# Tuning a nanobody against Chryseolinea hemoglobin

The starting design was a 123-residue nanobody (VHH) modelled against hemoglobin from Chryseolinea, or possibly one domain of it.

Target sequence: MKVNVFSRIPMENKHAYEILAEVVPHMKERPGMYFHPVNFNNLRLYMEGFITGLAWGPGEEGNREISRWLGKKVQRGSNVIWTAHVLALANDDEQKAWDLLFHYLEEFLKEKGNPPSKE

Starting nanobody: QVQLQESGGGLVQAGGSLRLSCTASGRTSNINSMGWFRQAPGKEREFVATVILYNGGTDYADSVKGRFTISRDNAKNTVYLQMNSLKPEDTAVYYCAALELNLDLPDPVKKYWGQGTQVTVSS

Predicted starting complex, target first:
């Protein structure tokens, strides 16, 4: 859809950060509307895939950006994707990892100037 | 664009049962999940139950677990809410909801609501 008639169709699309800021509060409140079973492993895989599927600008990729940011935030470099890093920070406690995942994702979005929608 | 039509509401005595239906029409191919919310007078709309259409996975509010069952009939684009052991606090307008996910669109996450159906549980 995006390739045709660029100058003739309003091409104002939500930026990937804006979409994520709108969706994250809803997914946090109602995860069972997005994936099943509701557990940390499915949350992390679904969130990774959702972020990958968004339309990022040239040279941008959300999971990589969040991973880089998290490493700096906690003053510890990591070669693992940010969601796995979160589980490690939670000492493999999945409920704590669940809470930390949303905490760090919301902090990341706030620092990019896109606070999550309160809707 | 998706339209949702609820049916099956009504008046029932406490301890009784009702079955709600919701049929989706229009461009339904990208609906990820359907479910039910309810709103009592003067209160905010609250989650009741949901089902993910492609695998049948369900989730329920704690207040209805064990009493309510959501099911689907994908051939009819319909979901059902079987409500058993009804209590006066279940009295509300019940709204069907659908979550559409299509990452090829500029607004990839859309929520749709039905018009609502009244459920009244008398004591």
């Amino acid at each position: 859809m995006k390739v045709n008639v660029f100058s003739r169709i309003p091409m104002e699309n939500k930026h990937a950060y804006e979409i994520l800021a709108e969706v994250v509060p809803h997914m946090k409140e109602r995860p069972g509307m997005y994936f099943h079973p509701v557990n940390f492993n499915n949350l992390r895989l679904y969130m990774e895939g959702f972020i990958t599927g968004l339309a990022w600008g040239p040279g941008e990729e959300g999971n990589r950006e969040i991973s880089r940011w998290l490493g700096k935030k906690v003053q510890r470099g990591s070669n693992v994707i940010w969601t796995a890093h979160v589980l490690a920070l939670a000492n493999d406690d999945e409920q704590k990892a669940w809470d930390l995942l949303f905490h760090y994702l919301e902090e990341f979005l706030k620092e990019k100037g896109n606070p999550p929608s309160k809707e | 664009q998706v339209q949702l039509q609820e049916s099956g509401g009504g008046l029932v005595q406490a301890g009784g049962s009702l079955r709600l239906s919701c049929t989706a029409s229009g461009r339904t191919s990208n609906i990820n999940s359907m479910g039910w919310f309810r709103q009592a007078p003067g209160k905010e709309r609250e989650f009741v139950a949901t089902v993910i259409l492609y695998n049948g996975g369900t989730d329920y509010a704690d207040s209805v677990k064990g009493r309510f069952t959501i099911s689907r009939d994908n051939a009819k684009n319909t979901v059902y809410l079987q409500m058993n052991s009804l209590k006066p606090e279940d009295t509300a307008v019940y709204y069907c909801a659908a979550l559409e996910l299509n990452l090829d669109l500029p607004d990839p996450v859309k929520k749709y609501w039905g018009q609502g159906t009244q459920v009244t549980v008398s004591s």

Residues are numbered sequentially along each chain, not by an antibody scheme. Every structure, gain and loss here was computed rather than measured.

The nanobody gathered CDR1, CDR2, CDR3 and framework side chains around the target's helical Met33. CDR2 also reached the target's loop residues Phe35 and His36, while CDR3 lay across its Ile19, Val23, His26 and Phe50. Each step mutated the baseline, meaning the best design so far.

## 1. S33E and L103S

With S33E and L103S, predicted recognition of the target deteriorated sharply. No reliable pose emerged. CDR1's Ser33 had hydrogen-bonded to the backbone of the target's Met33, and CDR3's Leu103 had rested on its Phe50 and Gly53. Crowding by glutamate or the loss of leucine's hydrophobic surface could be responsible.

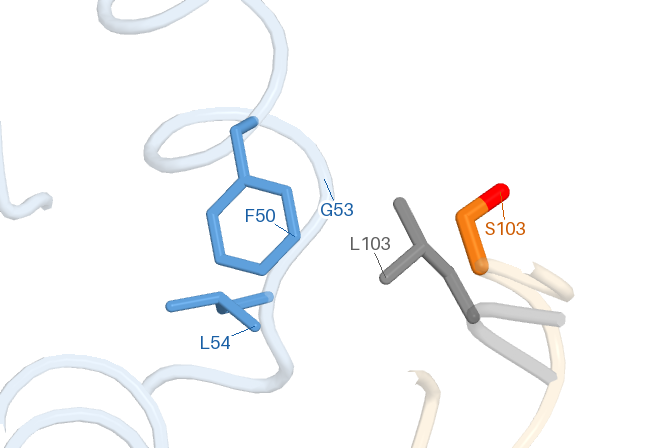
L103S overlaid on the baseline pose, with the old side chain gray, the new one orange, and target Phe50, Gly53 and Leu54 blue. In every panel, a dashed line is a polar contact in that particular model; some don't hold up in repeat predictions, and the text doesn't count them.

## 2. D59I

In the D59I variant, modelled recognition was far poorer than in the baseline, with no dependable placement. CDR2's Asp59 had only grazed the target's Gly32, so its contacts do not explain why exchanging a carboxylate for a branched hydrocarbon cost so much.

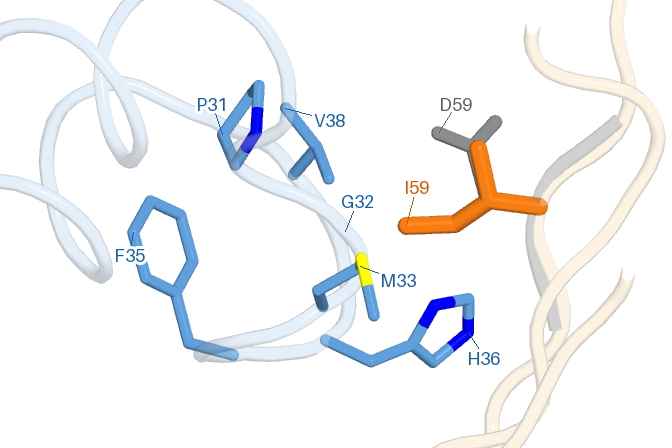
D59I overlaid on the baseline pose, near target Gly32, Met33 and His36.

## 3. I52L and G57L

For I52L with G57L, computed recognition was much poorer, and the pose became uncertain. In CDR2, Ile52 had lain against the target's Phe35 and His36, while Gly57 brushed that histidine. Leucine branches differently from isoleucine and needs far more room than glycine, so either swap may have disturbed the fit.

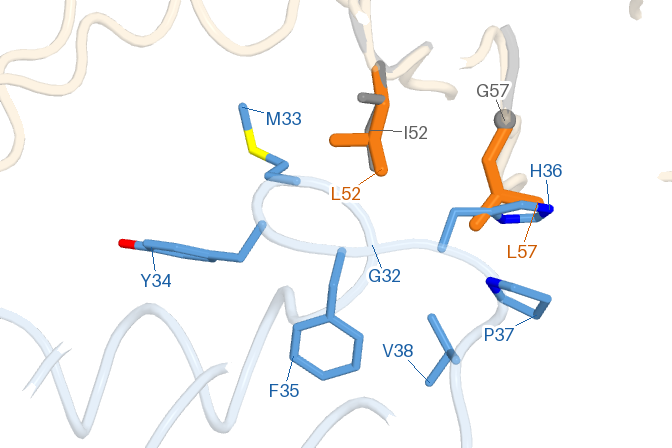
I52L and G57L overlaid on the baseline pose, beside target Phe35 and His36.

## 4. T50Y and P106Q

Following T50Y and P106Q, the complex was predicted to be far less stable. Its geometry was unresolved. CDR2's Thr50 had sat against the target's Gly32 and Met33, perhaps too snugly to admit an aromatic ring. CDR3 simultaneously lost the rigid Pro106, which had touched the target's Asn13.

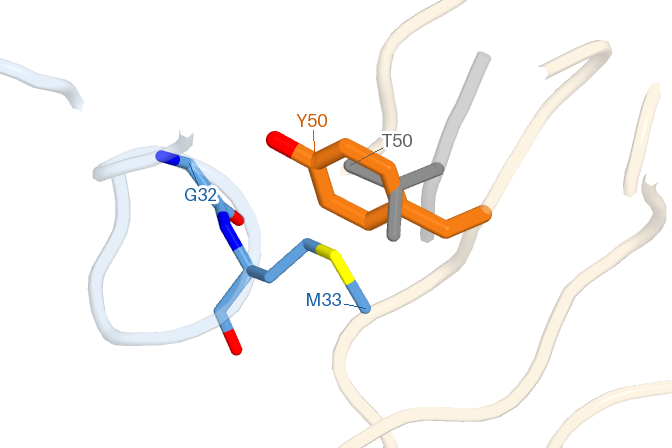
T50Y with target Gly32 and Met33.

## 5. N55R

Once N55R was made, expected recognition fell steeply, leaving no credible pose. Asn55 in CDR2 had scarcely met the target's His36. Arginine adds length and positive charge, but such a faint original contact offers no clear explanation.

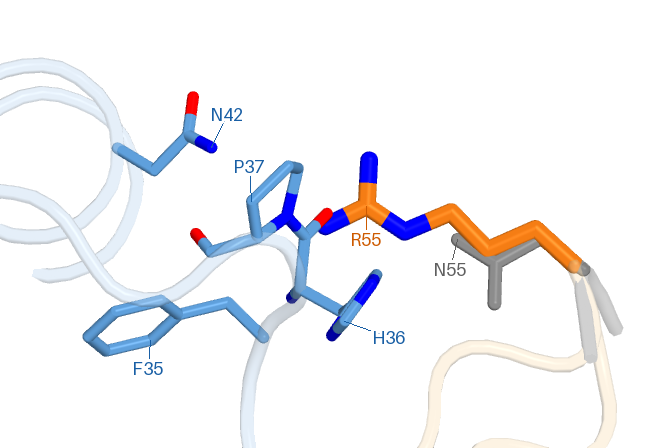
N55R overlaid on the baseline pose, near target Phe35, His36, Pro37 and Asn42.

## 6. G57N and V109I

In the G57N and V109I variant, predicted recognition was well below the baseline's, and the nanobody could not be placed reliably. Gly57 had skimmed the target's His36, and CDR3's Val109 had nestled against its Val23 and Phe50. Isoleucine is a modest enlargement, while replacing glycine restricts the backbone. Their effects could not be separated.

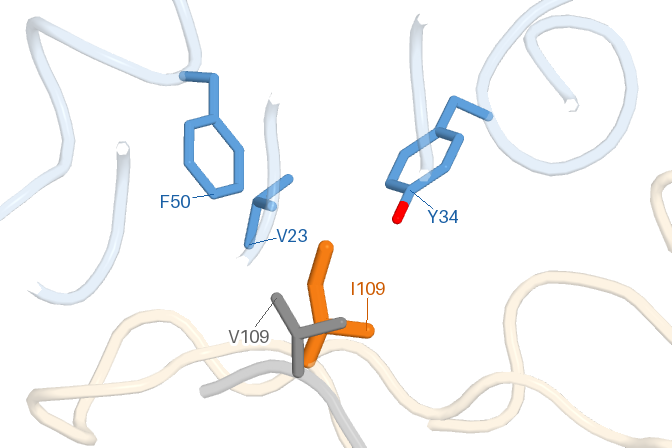
V109I overlaid on the baseline pose, with target Val23, Tyr34 and Phe50.

## 7. P106Q and D107E

With P106Q and D107E, modelled recognition was much weaker, and no trustworthy arrangement appeared. Pro106 had met the target's Asn13, while neighboring Asp107 only just reached its Lys14. Glutamate preserves the charge, but both replacements add flexibility, which may have unsettled CDR3.

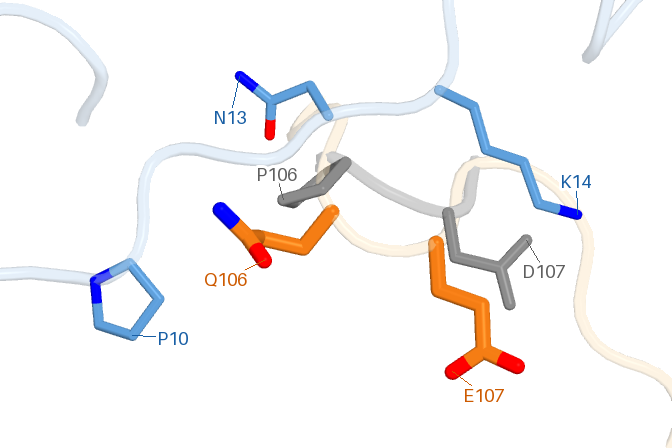
P106Q and D107E overlaid on the baseline pose, near target Pro10, Asn13 and Lys14.

## 8. T50I and P106K

After T50I and P106K, the computed complex was far less stable, its orientation doubtful. Isoleucine removed the hydroxyl of Thr50 and added bulk beside the target's Gly32 and Met33. Lysine replaced the proline ring that had touched the target's Asn13. Either could have done the damage.

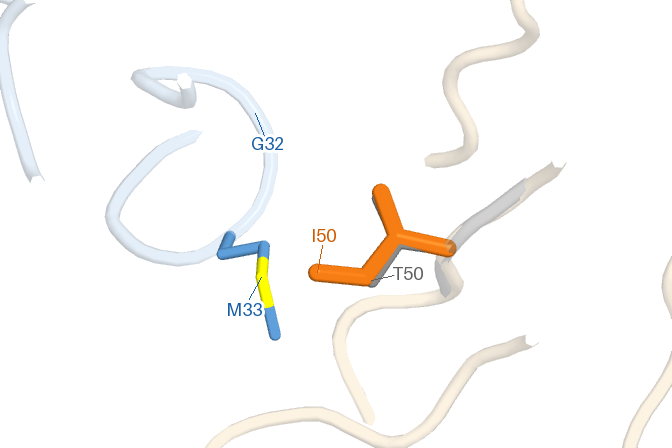
T50I overlaid on the baseline pose, against target Gly32 and Met33.

## 9. N32V and T50H

On introducing N32V and T50H, predicted recognition deteriorated greatly, without a convincing pose. Valine lacks the amide of CDR1's Asn32, which had hydrogen-bonded to the target's Met33 backbone. Histidine again enlarged the nanobody's position 50, consistent with limited space there, although that position was never changed alone.

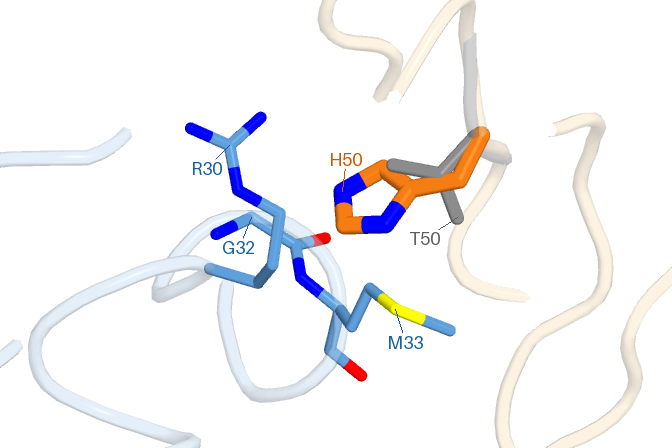
T50H overlaid on the baseline pose, near target Arg30, Gly32 and Met33.

## 10. L99S and P106V

In the L99S and P106V variant, expected recognition was far worse than in the baseline. The binding mode was unclear. CDR3's Leu99 had covered the target's Met33 and Tyr34, a hydrophobic surface that little, polar serine would probably serve poorly. Valine also removed the backbone constraint of Pro106.

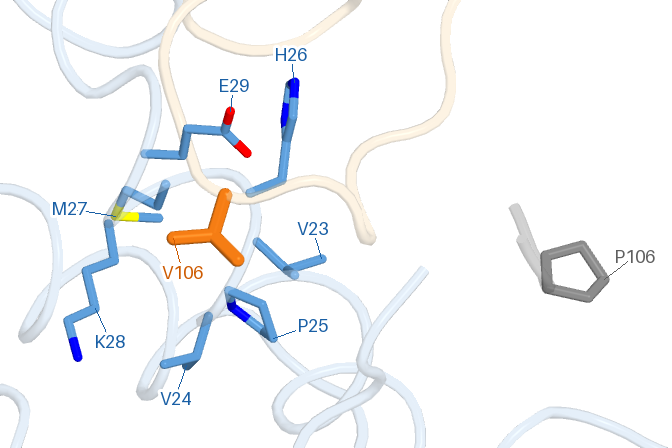
P106V overlaid on the baseline pose, with the target stretch from Val23 to Glu29.

## 11. P106G and D107S

For P106G with D107S, computed recognition was poorer, though the drop was smaller than the earlier ones. The pose was again uncertain. The original pair had lain by the target's Asn13 and Lys14, and these smaller residues may have loosened the loop.

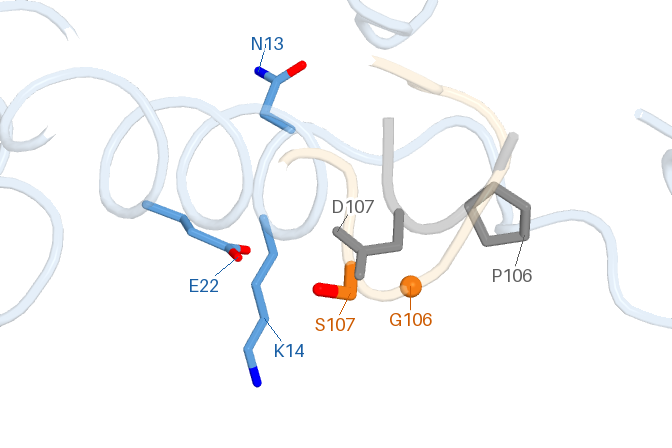
P106G and D107S with target Asn13, Lys14 and Glu22.

## 12. D104R and V109L

Following D104R and V109L, the complex was predicted to be more stable, and this variant became the baseline. In CDR3, neither Asp104 nor Arg104 held a steady contact with the target. Where Val109 had touched the target's Val23 and Phe50, Leu109 lay along its Glu22, Val23 and His26.

Elsewhere, the nanobody's Ile52 gained the target's Met33 and Tyr34, Asp59 settled onto its Gly32, and Leu103 left its Gly53. Leucine's longer reach may suit this helix face, but the charge reversal at 104 could also have contributed.

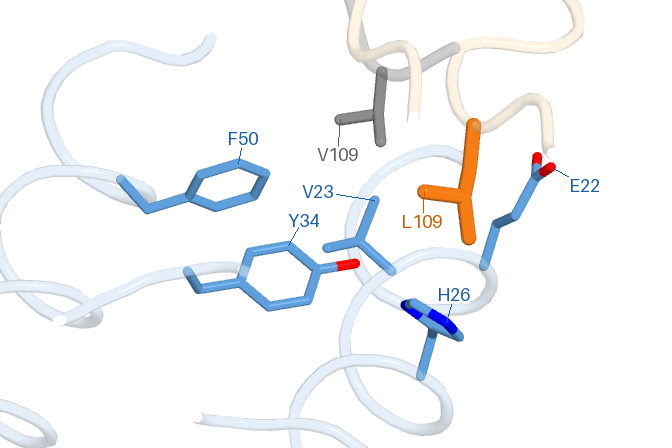
V109L with target Glu22, Val23, His26, Tyr34 and Phe50.

## 13. L99P and D107E

When L99P and D107E were made, modelled recognition dropped heavily, and no firm pose remained. Leu99 had spanned the target's His26, Met33 and Tyr34, and proline is shorter and constrains the backbone. Asp107 now sat near the target's Glu22, so glutamate would presumably have preserved an unfavorable pairing of negative charges.

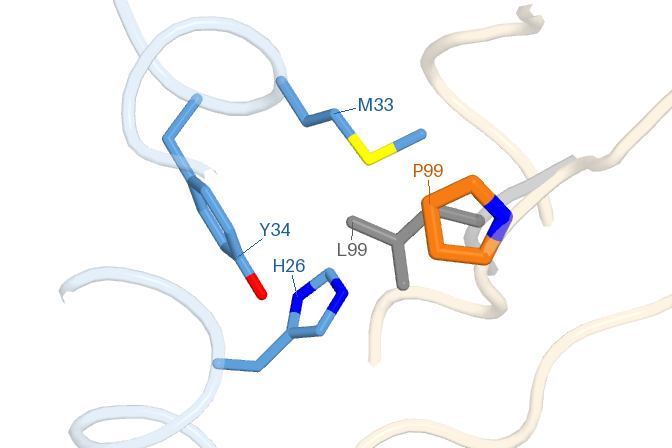
L99P overlaid on the baseline pose, with target His26, Met33 and Tyr34.

## 14. K111Y

In the K111Y variant, predicted recognition was improved over the baseline, and the mutation was kept. CDR3's Lys111 had leaned on the target's His26. Tyrosine retained that contact, added a hydrogen bond to the histidine and reached the target's Met33, plausibly because it combines a broad ring with a hydroxyl.

The nanobody's Phe47 also gained the target's Met33, and Pro108 its Val23. The improvement came despite Ser33 losing its hydrogen bond and Leu99 leaving the target's Tyr34.

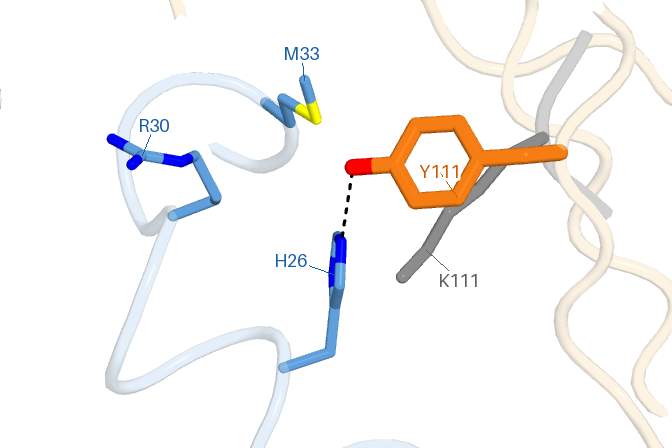
K111Y with target His26, Arg30 and Met33.

## 15. D107S and Y111E

With D107S and Y111E, computed recognition was far poorer. Yet the polar contacts looked attractive: Ser107 replaced repulsion from the target's Glu22 with a hydrogen bond, while Glu111 still hydrogen-bonded to its His26 and formed a salt bridge with its Arg30. The nanobody's Ser33 and Leu99 recovered their lost contacts too.

However, position 111 and the framework's Phe37 and Phe47 all lost the target's Met33, and Phe37 replaced Phe47 against its Arg30. Aromatic cover over the methionine was probably worth more than the new polar bonds.

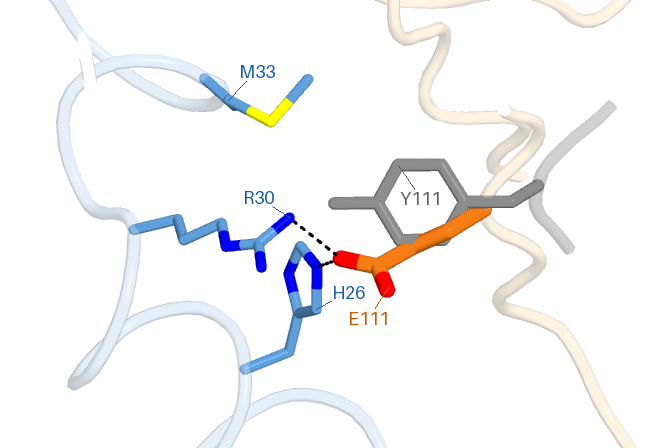
Y111E with target His26, Arg30 and Met33.

## 16. G57P and L109R

Following G57P and L109R, the modelled complex was much less stable and lacked a well-defined pose. Proline would stiffen CDR2 near the target's His36. Arginine put a charge where Leu109 had rested on the target's Val23 and His26, a likely mismatch, though either mutation may explain the loss.

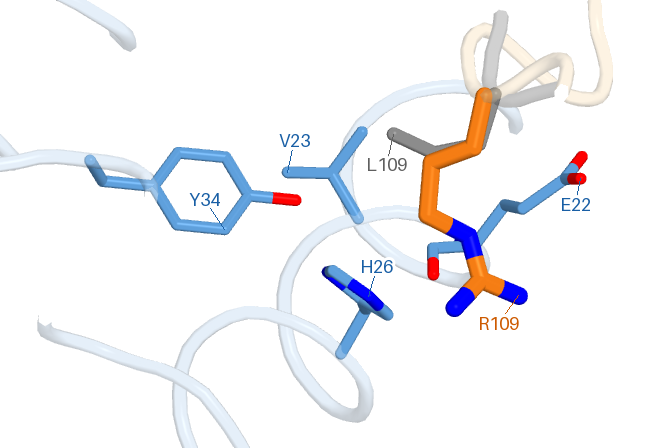
L109R overlaid on the baseline pose, with target Glu22, Val23, His26 and Tyr34.

## 17. N32I and D107R

With N32I and D107R, predicted recognition improved, and both were carried forward. Ile32 traded asparagine's hydrogen bond to the target's Met33 backbone for hydrophobic contact with its Tyr34. Arg107 lay against the target's Glu22, turning repulsion into a salt bridge.

The nanobody's Ser33 regained its hydrogen bond, and Leu109 made a backbone hydrogen bond to the target's Glu22, while Pro108 left its Val23. Both mutations made chemical sense, but neither was tested alone.

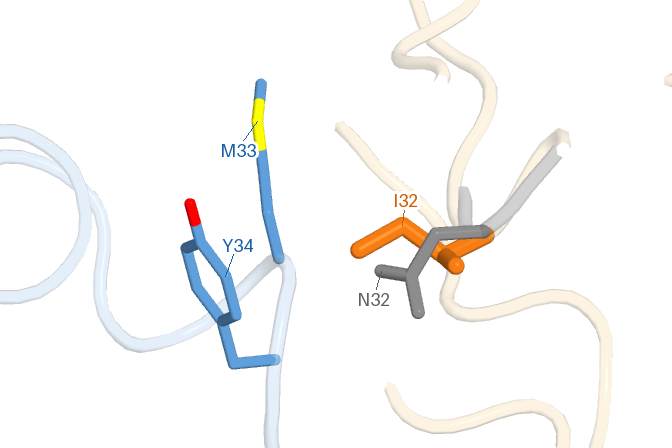
N32I with target Met33 and Tyr34.

## What this target wants

The best design carried N32I, D104R, D107R, V109L and K111Y. It was predicted to bind far better than the start, with a confidently modelled interface.

Final nanobody: QVQLQESGGGLVQAGGSLRLSCTASGRTSNIISMGWFRQAPGKEREFVATVILYNGGTDYADSVKGRFTISRDNAKNTVYLQMNSLKPEDTAVYYCAALELNLRLPRPLKYYWGQGTQVTVSS

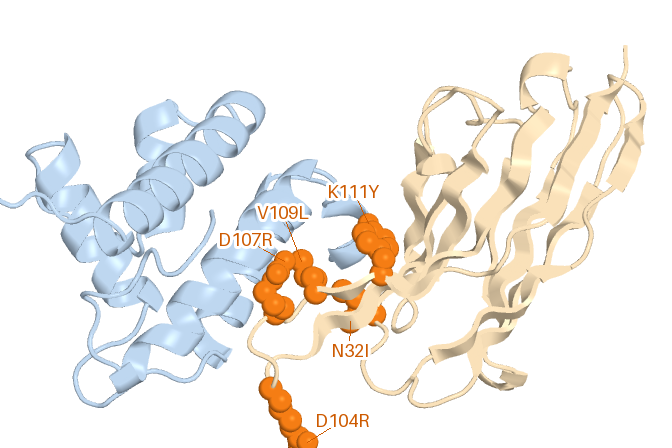
The whole final complex, with the target pale blue, the nanobody pale orange and side chains that differ from the start as orange spheres.

The predictions favor surrounding the target's Met33 with hydrophobic and aromatic side chains: the nanobody's Phe37, Phe47, Ile52, Leu99 and Tyr111, alongside compact Ser33 and Thr50. Tyrosine at 111, which also hydrogen-bonds to the target's His26, has the clearest support because it was tested alone.

Along the target's helices, the models favor leucine at 109 against Val23 and His26, leucine at 103 against Ile19, Phe50 and Leu54, and isoleucine at 32 against Tyr34. The target's Glu22 appears to suit a positive partner such as Arg107.

The predictions argue against trading cover of the target's Met33 for polar bonds, and against D59I and N55R in the lightly contacting parts of CDR2. More tentatively, since these came only in pairs, they discourage enlarging the nanobody's Thr50 or replacing its Gly57, Leu99 or Pro106.